# Shaping a nanobody against a bacterial DUF6916 protein

The starting design is a 115-residue nanobody that sits across several strands and a nearby helix of its target, a bacterial DUF6916 domain-containing protein. All structures and binding changes here are computed, not measured.

Target: MNRLPPMSATSFPPPDFELDDALYARALTWSDAQALAQQTVSFFMAEGEHTIGIDMQVLGATQTSIDTPGMLQFSLVFRGPRQPQLSQRTYRVRHAQLGDYAIFITPIAQSAGHVDYEACFSHAV

Starting nanobody: QLQLVESGGGLVQAGGSMRLSCAASRNVSIFEMGWHRQAPGKQRELVAKILGSNIYYADSVKGRFTISRDNTKNTVYLQMNSLKVEDTAVYYCAAEGFDEDDLYWGQGTQVTVSS

This is the structural model for those sequences.
């Protein structure tokens, strides 16, 4: 169990960068993904009593084929710094105009200068 | 509290298909829902996860397994196709809220794939 948030010893307040129920209910659509492509987003995580934000480049949004009428699958690839390397888990992710999402990511590649992460999505259209 | 009950496991021949179901005792639309499995002598591993439209599959099952949910029935499914002997395991449904203490597990259902 991580340290309690700074607002209360017994609660998890909803600061700008922590996850909450409303964020978990928000869908990231294909239209959102297209708008995010080639832009910068910030991934937030707690570090002790502080929050750190990690800027990531959205390399692209790729629609994947699925032979199911009325379903759409796509992925986003995020490129971040070599350090810190983010773990496979859900993060609060902020775009300046679209706002915040909860996104589960998986590290997929590492090079001398960066680490790439993937998030995949599927929804009815 | 949230209760999770898996069903649909059993014996299946390699190459076959099987669908697991996870019935939740209440609405789970705000949870990360996932399937984990534990093979004999191995650690429990994440197989698939769904949060809203966000999905994840382990590399070992990608293209063969599909996670889905029906929020009107508070149920999450795992469709398993092209089953292999190495898919043999106890499969557990999990629900994870944003709060560290909001982690719930089902009792597990055995899947056995015979050659």
């Amino acid at each position: 169990m991580n340290r309690l948030p700074p607002m209360s010893a017994t609660s998890f307040p909803p600061p700008d960068f922590e996850l909450d129920d409303a964020l978990y209910a928000r869908a990231l659509t294909w239209s959102d993904a297209q708008a995010l492509a080639q832009q910068t987003v910030s991934f937030f995580m707690a570090e002790g009593e502080h929050t750190i934000g990690i800027d990531m480049q959205v390399l692209g949004a790729t629609q994947t084929s699925i032979d199911t009428p009325g379903m759409l699958q796509f992925s986003l690839v995020f490129r971040g710094p070599r350090q810190p390397q983010l773990s496979q888990r859900t993060y609060r992710v902020r775009h300046a105009q679209l706002g915040d999402y909860a996104i589960f990511i998986t590290p997929i590649a590492q090079s001398a200068g960066h680490v790439d992460y993937e998030a995949c999505f599927s929804h009815a259209v | 509290q949230l209760q999770l009950v898996e069903s649909g496991g059993g014996l299946v021949q390699a190459g076959g298909s099987m669908r697991l179901s996870c019935a939740a005792s209440r609405n789970v639309s705000i949870f990360e829902m996932g399937w984990h499995r534990q093979a004999p002598g191995k650690q429990r591993e994440l197989v698939a996860k769904i949060l809203g439209s966000n999905i994840y599959y382990a590399d070992s099952v990608k293209g063969r397994f599909t996670i889905s949910r029906d929020n009107t029935k508070n149920t999450v499914y795992l469709q398993m196709n092209s089953l292999k002997v190495e898919d043999t395991a106890v499969y557990y449904c999990a629900a994870e809220g944003f709060d560290e203490d909001d982690l719930y597990w089902g009792q597990g259902t055995q899947v056995t794939v015979s050659s």

Numbering is sequential along each chain, not by an antibody scheme. The binder's CDR2 lies against the strands: Ser53, Asn54 and Ile55 hydrogen-bond to the target's backbone, while Lys49, Asn54 and Tyr56 surround target Phe104. At the helix, binder Glu32, Leu51 and Phe98 meet target Tyr24, and binder Ile30 touches target Asp21.

Each candidate is made from, and compared with, the best design so far, called the parent.

## 1. Position 54

Would serine in place of Asn54 strengthen the binder's grip?

Prediction: No, it weakens it greatly. In the parent, this CDR2 asparagine hydrogen-bonds to the backbone of target Phe104 and Cys120, linking their strands. Serine may be too short to span them, though the candidate has no reliable pose to confirm this.

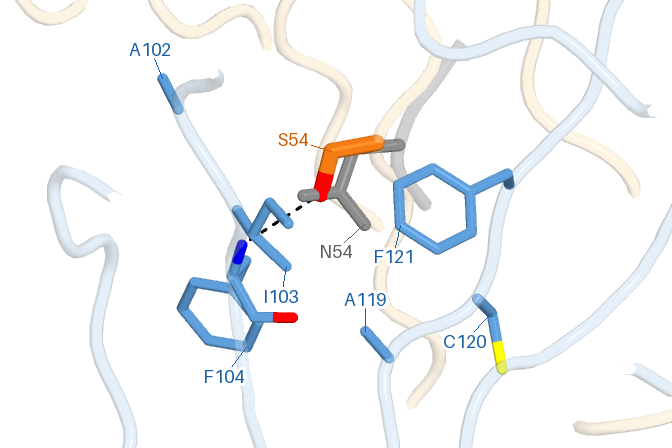
Serine (orange) in place of Asn54 (gray), with target residues including Phe104, Cys120 and Phe121 in blue. Only one of the repeated predictions is pictured each time, with dashes for its possible hydrogen bonds; a bond that most other predictions lack is treated as absent in the text.

## 2. Position 53

Does methionine in place of Ser53 affect binding?

Prediction: It seems to: binding weakens. Methionine keeps the main-chain bond to target Ser122 and rests against Ala27 and His123, but loses serine's hydrogen bond to the target's Leu28 backbone. The added packing apparently cannot repay that loss.

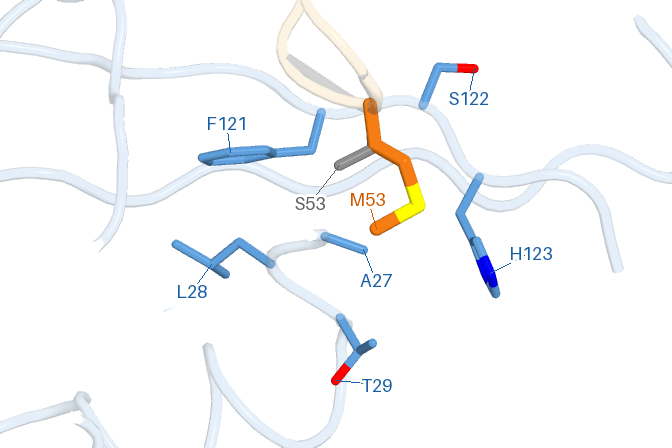
Methionine in place of Ser53, near target Ala27, Leu28 and His123.

## 3. Position 53

Does asparagine in place of Ser53 improve or worsen binding?

Prediction: It improves it. Asparagine preserves the bonds to target Leu28 and Ser122 while adding contact with Ala27 and Phe121. Its amide probably fills more space without sacrificing hydrogen bonding. This candidate becomes the parent.

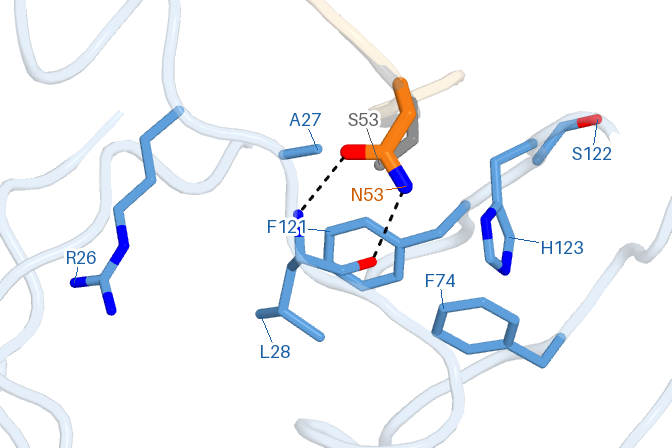
Asparagine in place of Ser53, near target Ala27, Leu28 and Phe121.

## 4. Position 54

Does the candidate with arginine in place of Asn54 hold on more tightly?

Prediction: Seemingly not; its grip loosens sharply. No dependable pose emerges. A long, charged side chain plausibly fits poorly where the compact amide sits between target Phe104 and Cys120.

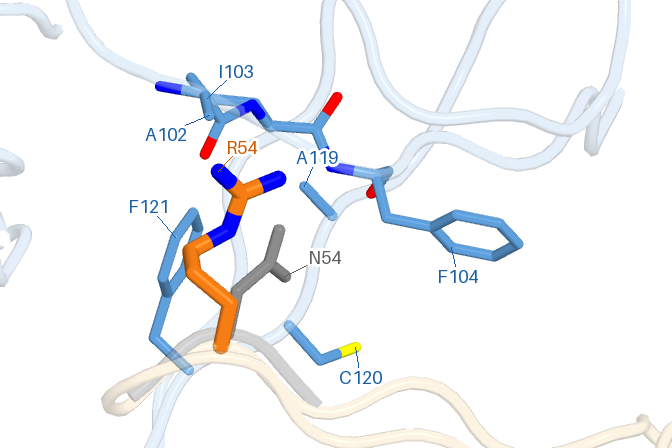
Arginine in place of Asn54, overlaid on the parent's pose near target Phe104 and Cys120.

## 5. Position 54

What is expected from serine in place of Asn54, now that the parent carries Asn53?

Prediction: Binding is likely much impaired. Serine still bonds to the target's Phe104 backbone but loses the Cys120 bond and the packing against Phe104. Its neighbours gain some contact, while binder Glu32 lets go of target Tyr24. Holding just one strand appears insufficient.

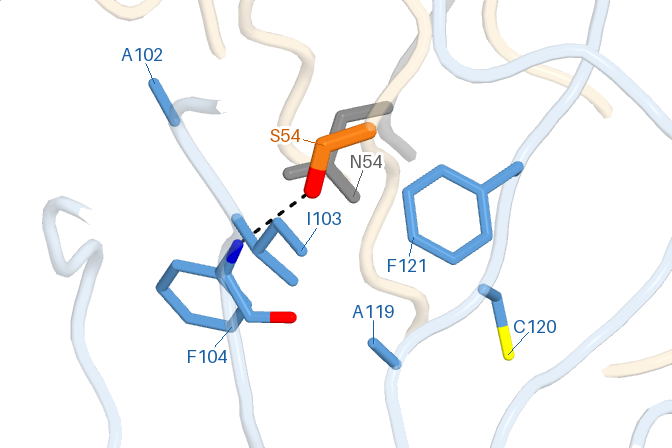
Serine in place of Asn54, near target Phe104, Cys120 and Phe121.

## 6. Position 53

Would leucine in place of Asn53 strengthen the grip?

Prediction: No, it weakens it greatly. Leucine touches target Ala27, Phe121, Ser122 and His123, but its side chain cannot hydrogen-bond to the Leu28 backbone. Since leucine and asparagine are similar in shape, this suggests that polarity matters more here than extra packing.

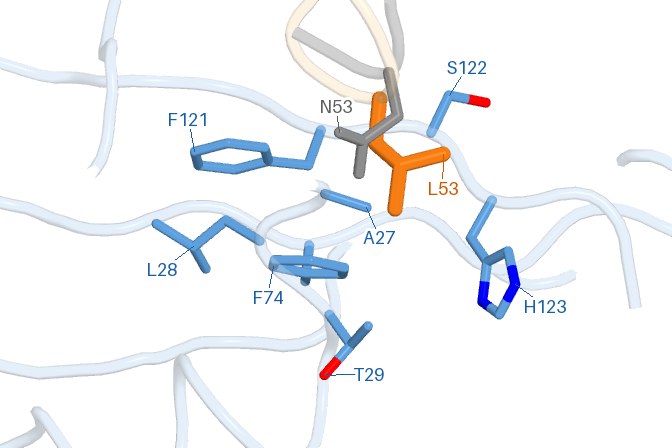
Leucine in place of Asn53, near target Leu28, Phe121 and His123.

## 7. Position 56

Does valine in place of Tyr56 affect binding?

Prediction: It seems to: binding weakens severely. The parent's CDR2 tyrosine lies across target Gln88, Phe104 and Thr106 and hydrogen-bonds to Gln88. Valine lacks both the ring's reach and its hydroxyl, a likely cause, although the candidate cannot be placed reliably.

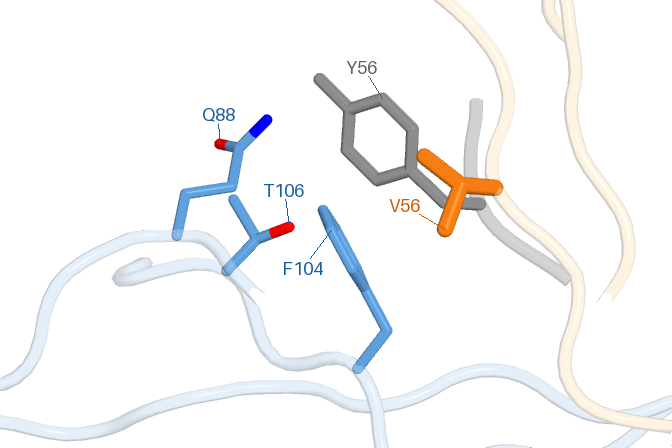
Valine in place of Tyr56, near target Gln88, Phe104 and Thr106.

## 8. Positions 30 and 56

Do phenylalanine in place of Ile30 and aspartate in place of Tyr56 improve or worsen binding?

Prediction: They worsen it greatly. The pair adds bulk in CDR1 beside target Asp21 and puts a small acid where a ring covered target Phe104. With the pose uncertain and neither substitution tested alone, the loss cannot be assigned.

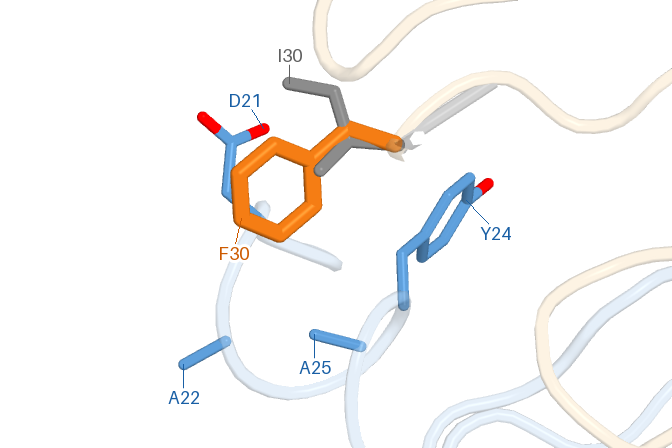
Phenylalanine in place of Ile30, overlaid on the parent's pose near target Asp21 and Tyr24.

## 9. Position 56

Does lysine in place of Tyr56 give a tighter hold?

Prediction: Seemingly not; the hold is far looser. No trustworthy pose results. Lysine has length and can donate hydrogen bonds, so what it lacks may be tyrosine's flat face against target Phe104 and Thr106.

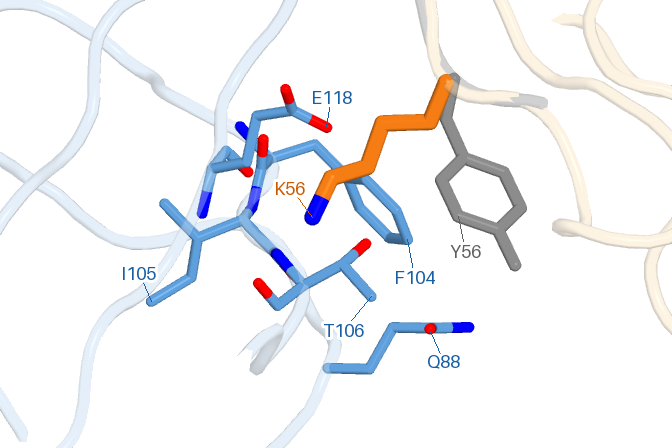
Lysine in place of Tyr56, overlaid on the parent's pose near target Gln88, Phe104 and Thr106.

## 10. Positions 55 and 98

What is expected from valine in place of Ile55 together with arginine in place of Phe98?

Prediction: Binding likely improves. In CDR3, arginine retains contact with target Leu19, Asp20 and Tyr24, adding a hydrogen bond to the Leu19 backbone and a salt bridge with Asp21. Valine keeps the main-chain bond to target Cys120 and settles against Cys120, Phe121 and Ser122. Binder Thr66 also gains a hydrogen bond to target Thr68. Either substitution could contribute, and both pass into the new parent.

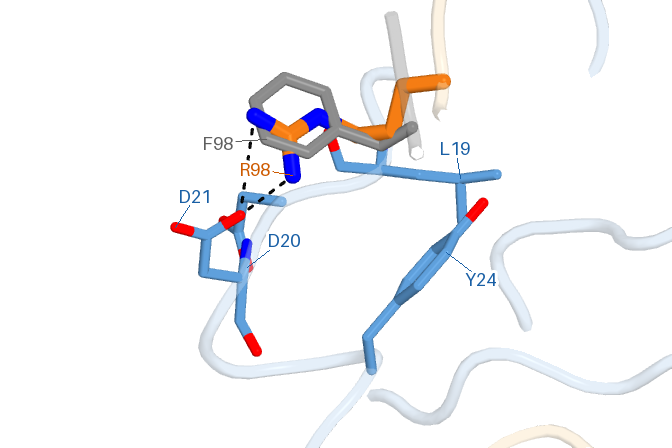
Arginine in place of Phe98, near target Leu19, Asp20, Asp21 and Tyr24.

## 11. Position 98

Would glutamate in place of Arg98 strengthen the grip?

Prediction: No, it weakens it. Glutamate still bonds to the target's Leu19 backbone but gives up the Asp21 salt bridge and the contact with Asp20 and Tyr24. A negative charge probably suits this acidic patch poorly.

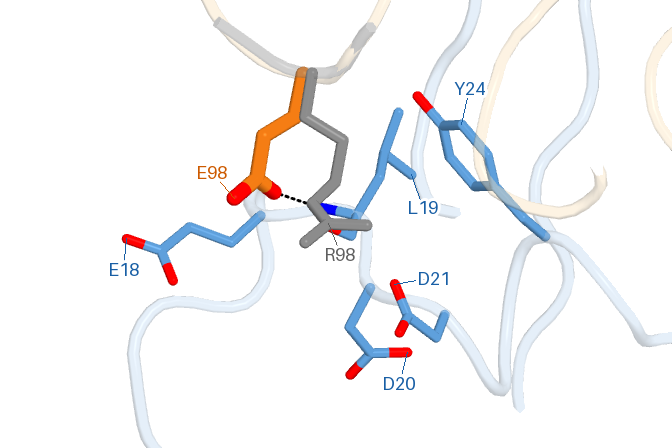
Glutamate in place of Arg98, near target Glu18, Leu19, Asp20 and Asp21.

## 12. Position 51

Does isoleucine in place of Leu51 affect binding?

Prediction: It seems to: binding improves. This CDR2 leucine touches target Tyr24, whereas isoleucine also reaches Phe104. Branching nearer the backbone apparently fits the same hydrophobic bulk better between these rings. The candidate becomes the parent.

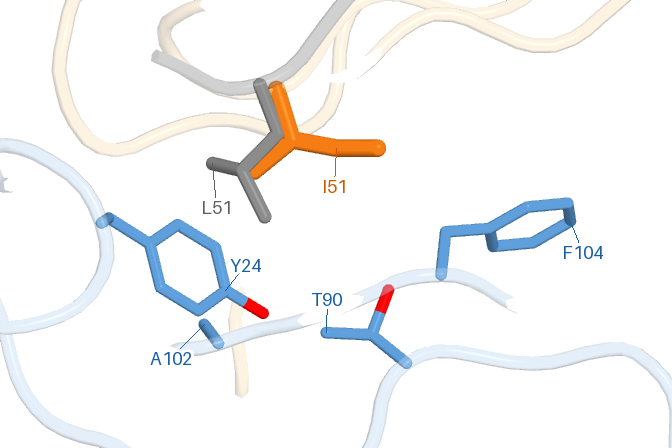
Isoleucine in place of Leu51, near target Tyr24 and Phe104.

## 13. Position 54

Does glutamate in place of Asn54 improve or worsen binding?

Prediction: It worsens it greatly. Glutamate keeps a bond to the target's Phe104 backbone but not to Cys120, and binder Arg98 loses its bond to target Leu19 and its contact with Tyr24. An amide both donates and accepts hydrogen bonds, whereas a carboxylate only accepts, which may explain the broken link between strands.

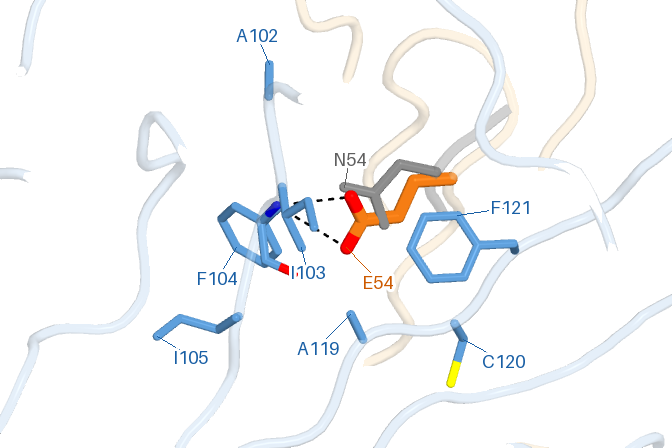
Glutamate in place of Asn54, near target Ile103, Phe104 and Cys120.

## 14. Positions 55 and 98

Does the candidate with phenylalanine in place of both Val55 and Arg98 hold on more tightly?

Prediction: Seemingly not; its grip stays similar. Binder Phe55 adds contact with target Gln73 and Ser122, while binder Phe98 forfeits the bond to target Leu19, the Asp21 salt bridge and the Tyr24 contact. Gain and loss may cancel. The parent is retained.

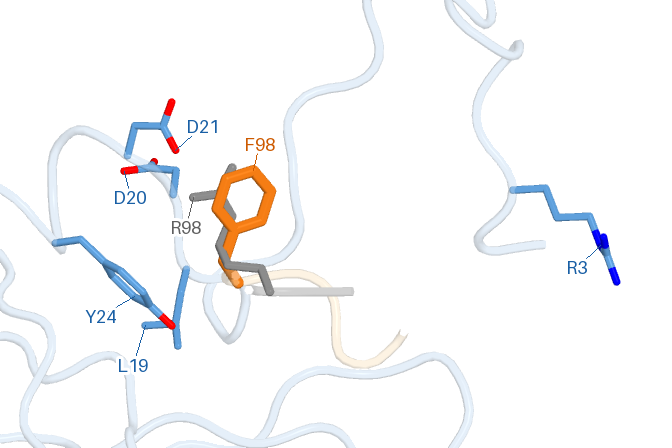
Phenylalanine in place of Arg98, near target Leu19, Asp20 and Asp21.

## 15. Positions 29 and 30

What is expected from phenylalanine in place of Ser29 with histidine in place of Ile30?

Prediction: Binding is likely comparable to the parent's. In CDR1, position 29 only grazes the target with either side chain, and histidine meets target Asp21 as isoleucine did. Neither substitution is kept.

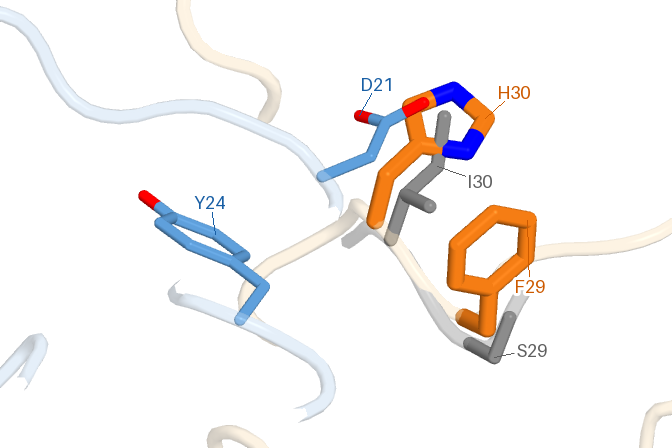
Phenylalanine in place of Ser29 and histidine in place of Ile30, near target Asp21 and Tyr24.

## 16. Positions 53 and 54

Would serine in place of both Asn53 and Asn54 strengthen the grip?

Prediction: No, it weakens it. Binder Ser53 still bonds to target Leu28 but loses the side-chain bond to Ser122, while binder Ser54 loses the bond to target Cys120. Neither rests against target Phe121. The contacts do not explain why this loss is milder than with serine at 54 alone.

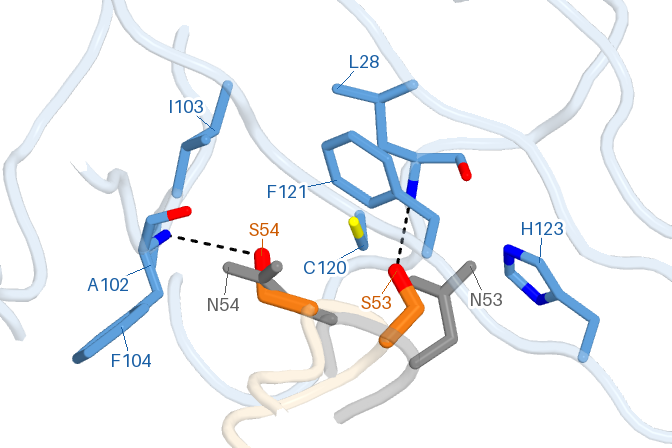
Serine in place of Asn53 and Asn54, near target Leu28, Phe104 and Cys120.

## 17. Position 98

Does phenylalanine in place of Arg98, by itself, affect binding?

Prediction: It seems to: binding weakens. The ring touches target Leu19 and Asp20 but cannot supply arginine's hydrogen bond or salt bridge, and binder Asn53 loses its side-chain bond to target Ser122. This isolates arginine's value and suggests that binder Phe55 compensated for its absence in candidate 14.

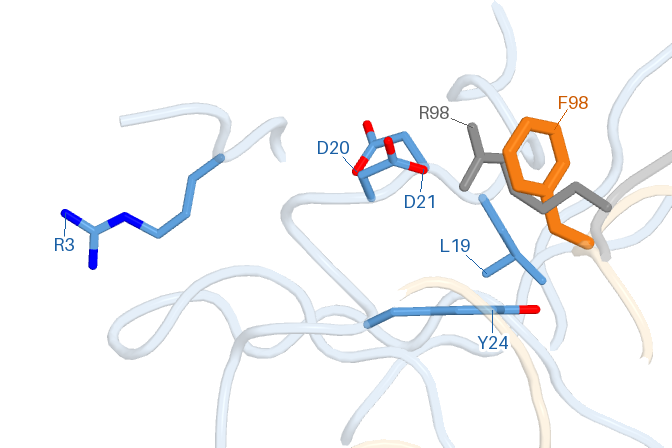
Phenylalanine in place of Arg98, near target Leu19, Asp21 and Tyr24.

## 18. Positions 30 and 32

Do glutamate in place of Ile30 and isoleucine in place of Glu32 improve or worsen binding?

Prediction: They worsen it greatly. In CDR1, Glu30 brings a negative charge close to target Asp21, while Ile32 loses the hydrogen bonds to target Tyr24 and Thr90. Repulsion, lost bonding or both could be responsible.

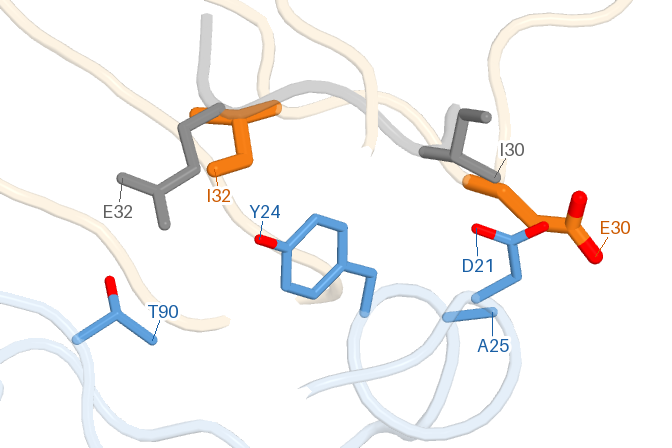
Glutamate in place of Ile30 and isoleucine in place of Glu32, near target Asp21, Tyr24 and Thr90.

## 19. Positions 31 and 54

Do tyrosine in place of Phe31 and lysine in place of Asn54 give a tighter hold?

Prediction: Seemingly not; the hold loosens sharply. Either ring at CDR1 position 31 merely brushes target Tyr24. Lysine leaves target Phe104 and Cys120, bonding instead to the backbone of Leu23, Tyr24 and Arg26. That shift is a plausible cause, although lysine is not tested alone.

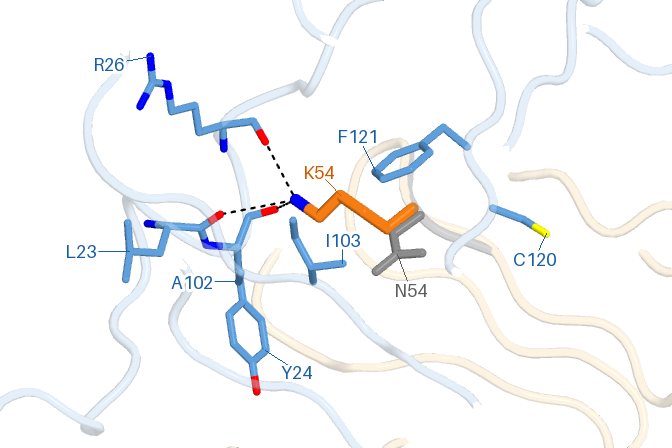
Lysine in place of Asn54, near target Leu23, Tyr24, Arg26 and Phe121.

## What this target wants

The best design is candidate 12, carrying Ile51, Asn53, Val55 and Arg98. It is predicted to bind far better than the starting design, with a confidently modelled interface.

Final nanobody: QLQLVESGGGLVQAGGSMRLSCAASRNVSIFEMGWHRQAPGKQRELVAKIIGNNVYYADSVKGRFTISRDNTKNTVYLQMNSLKVEDTAVYYCAAEGRDEDDLYWGQGTQVTVSS

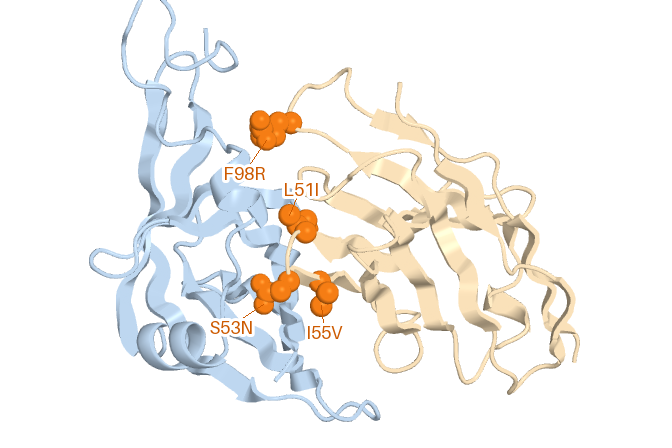
The final complex, with the target pale blue, the binder pale orange and side chains that differ from the start as orange spheres.

The predictions favor compact amides in CDR2 that bond to the target's backbone: Asn53 for target Leu28 and Ser122, and Asn54 for target Phe104 and Cys120. Around them they favor isoleucine at 51 between target Tyr24 and Phe104, a hydrophobic residue at 55, and tyrosine at 56 over target Phe104 and Thr106.

In CDR3, they favor arginine at 98, facing target Asp21. Binder Glu32, bonded to target Tyr24 and Thr90, looks worth keeping, though it is never changed alone. A modelled salt bridge from framework Lys62 to target Glu118 remains untested.

They disfavor replacing binder Asn54, putting a nonpolar side chain at 53, removing the ring at 56, and placing an acid at 98 or, less certainly, at 30.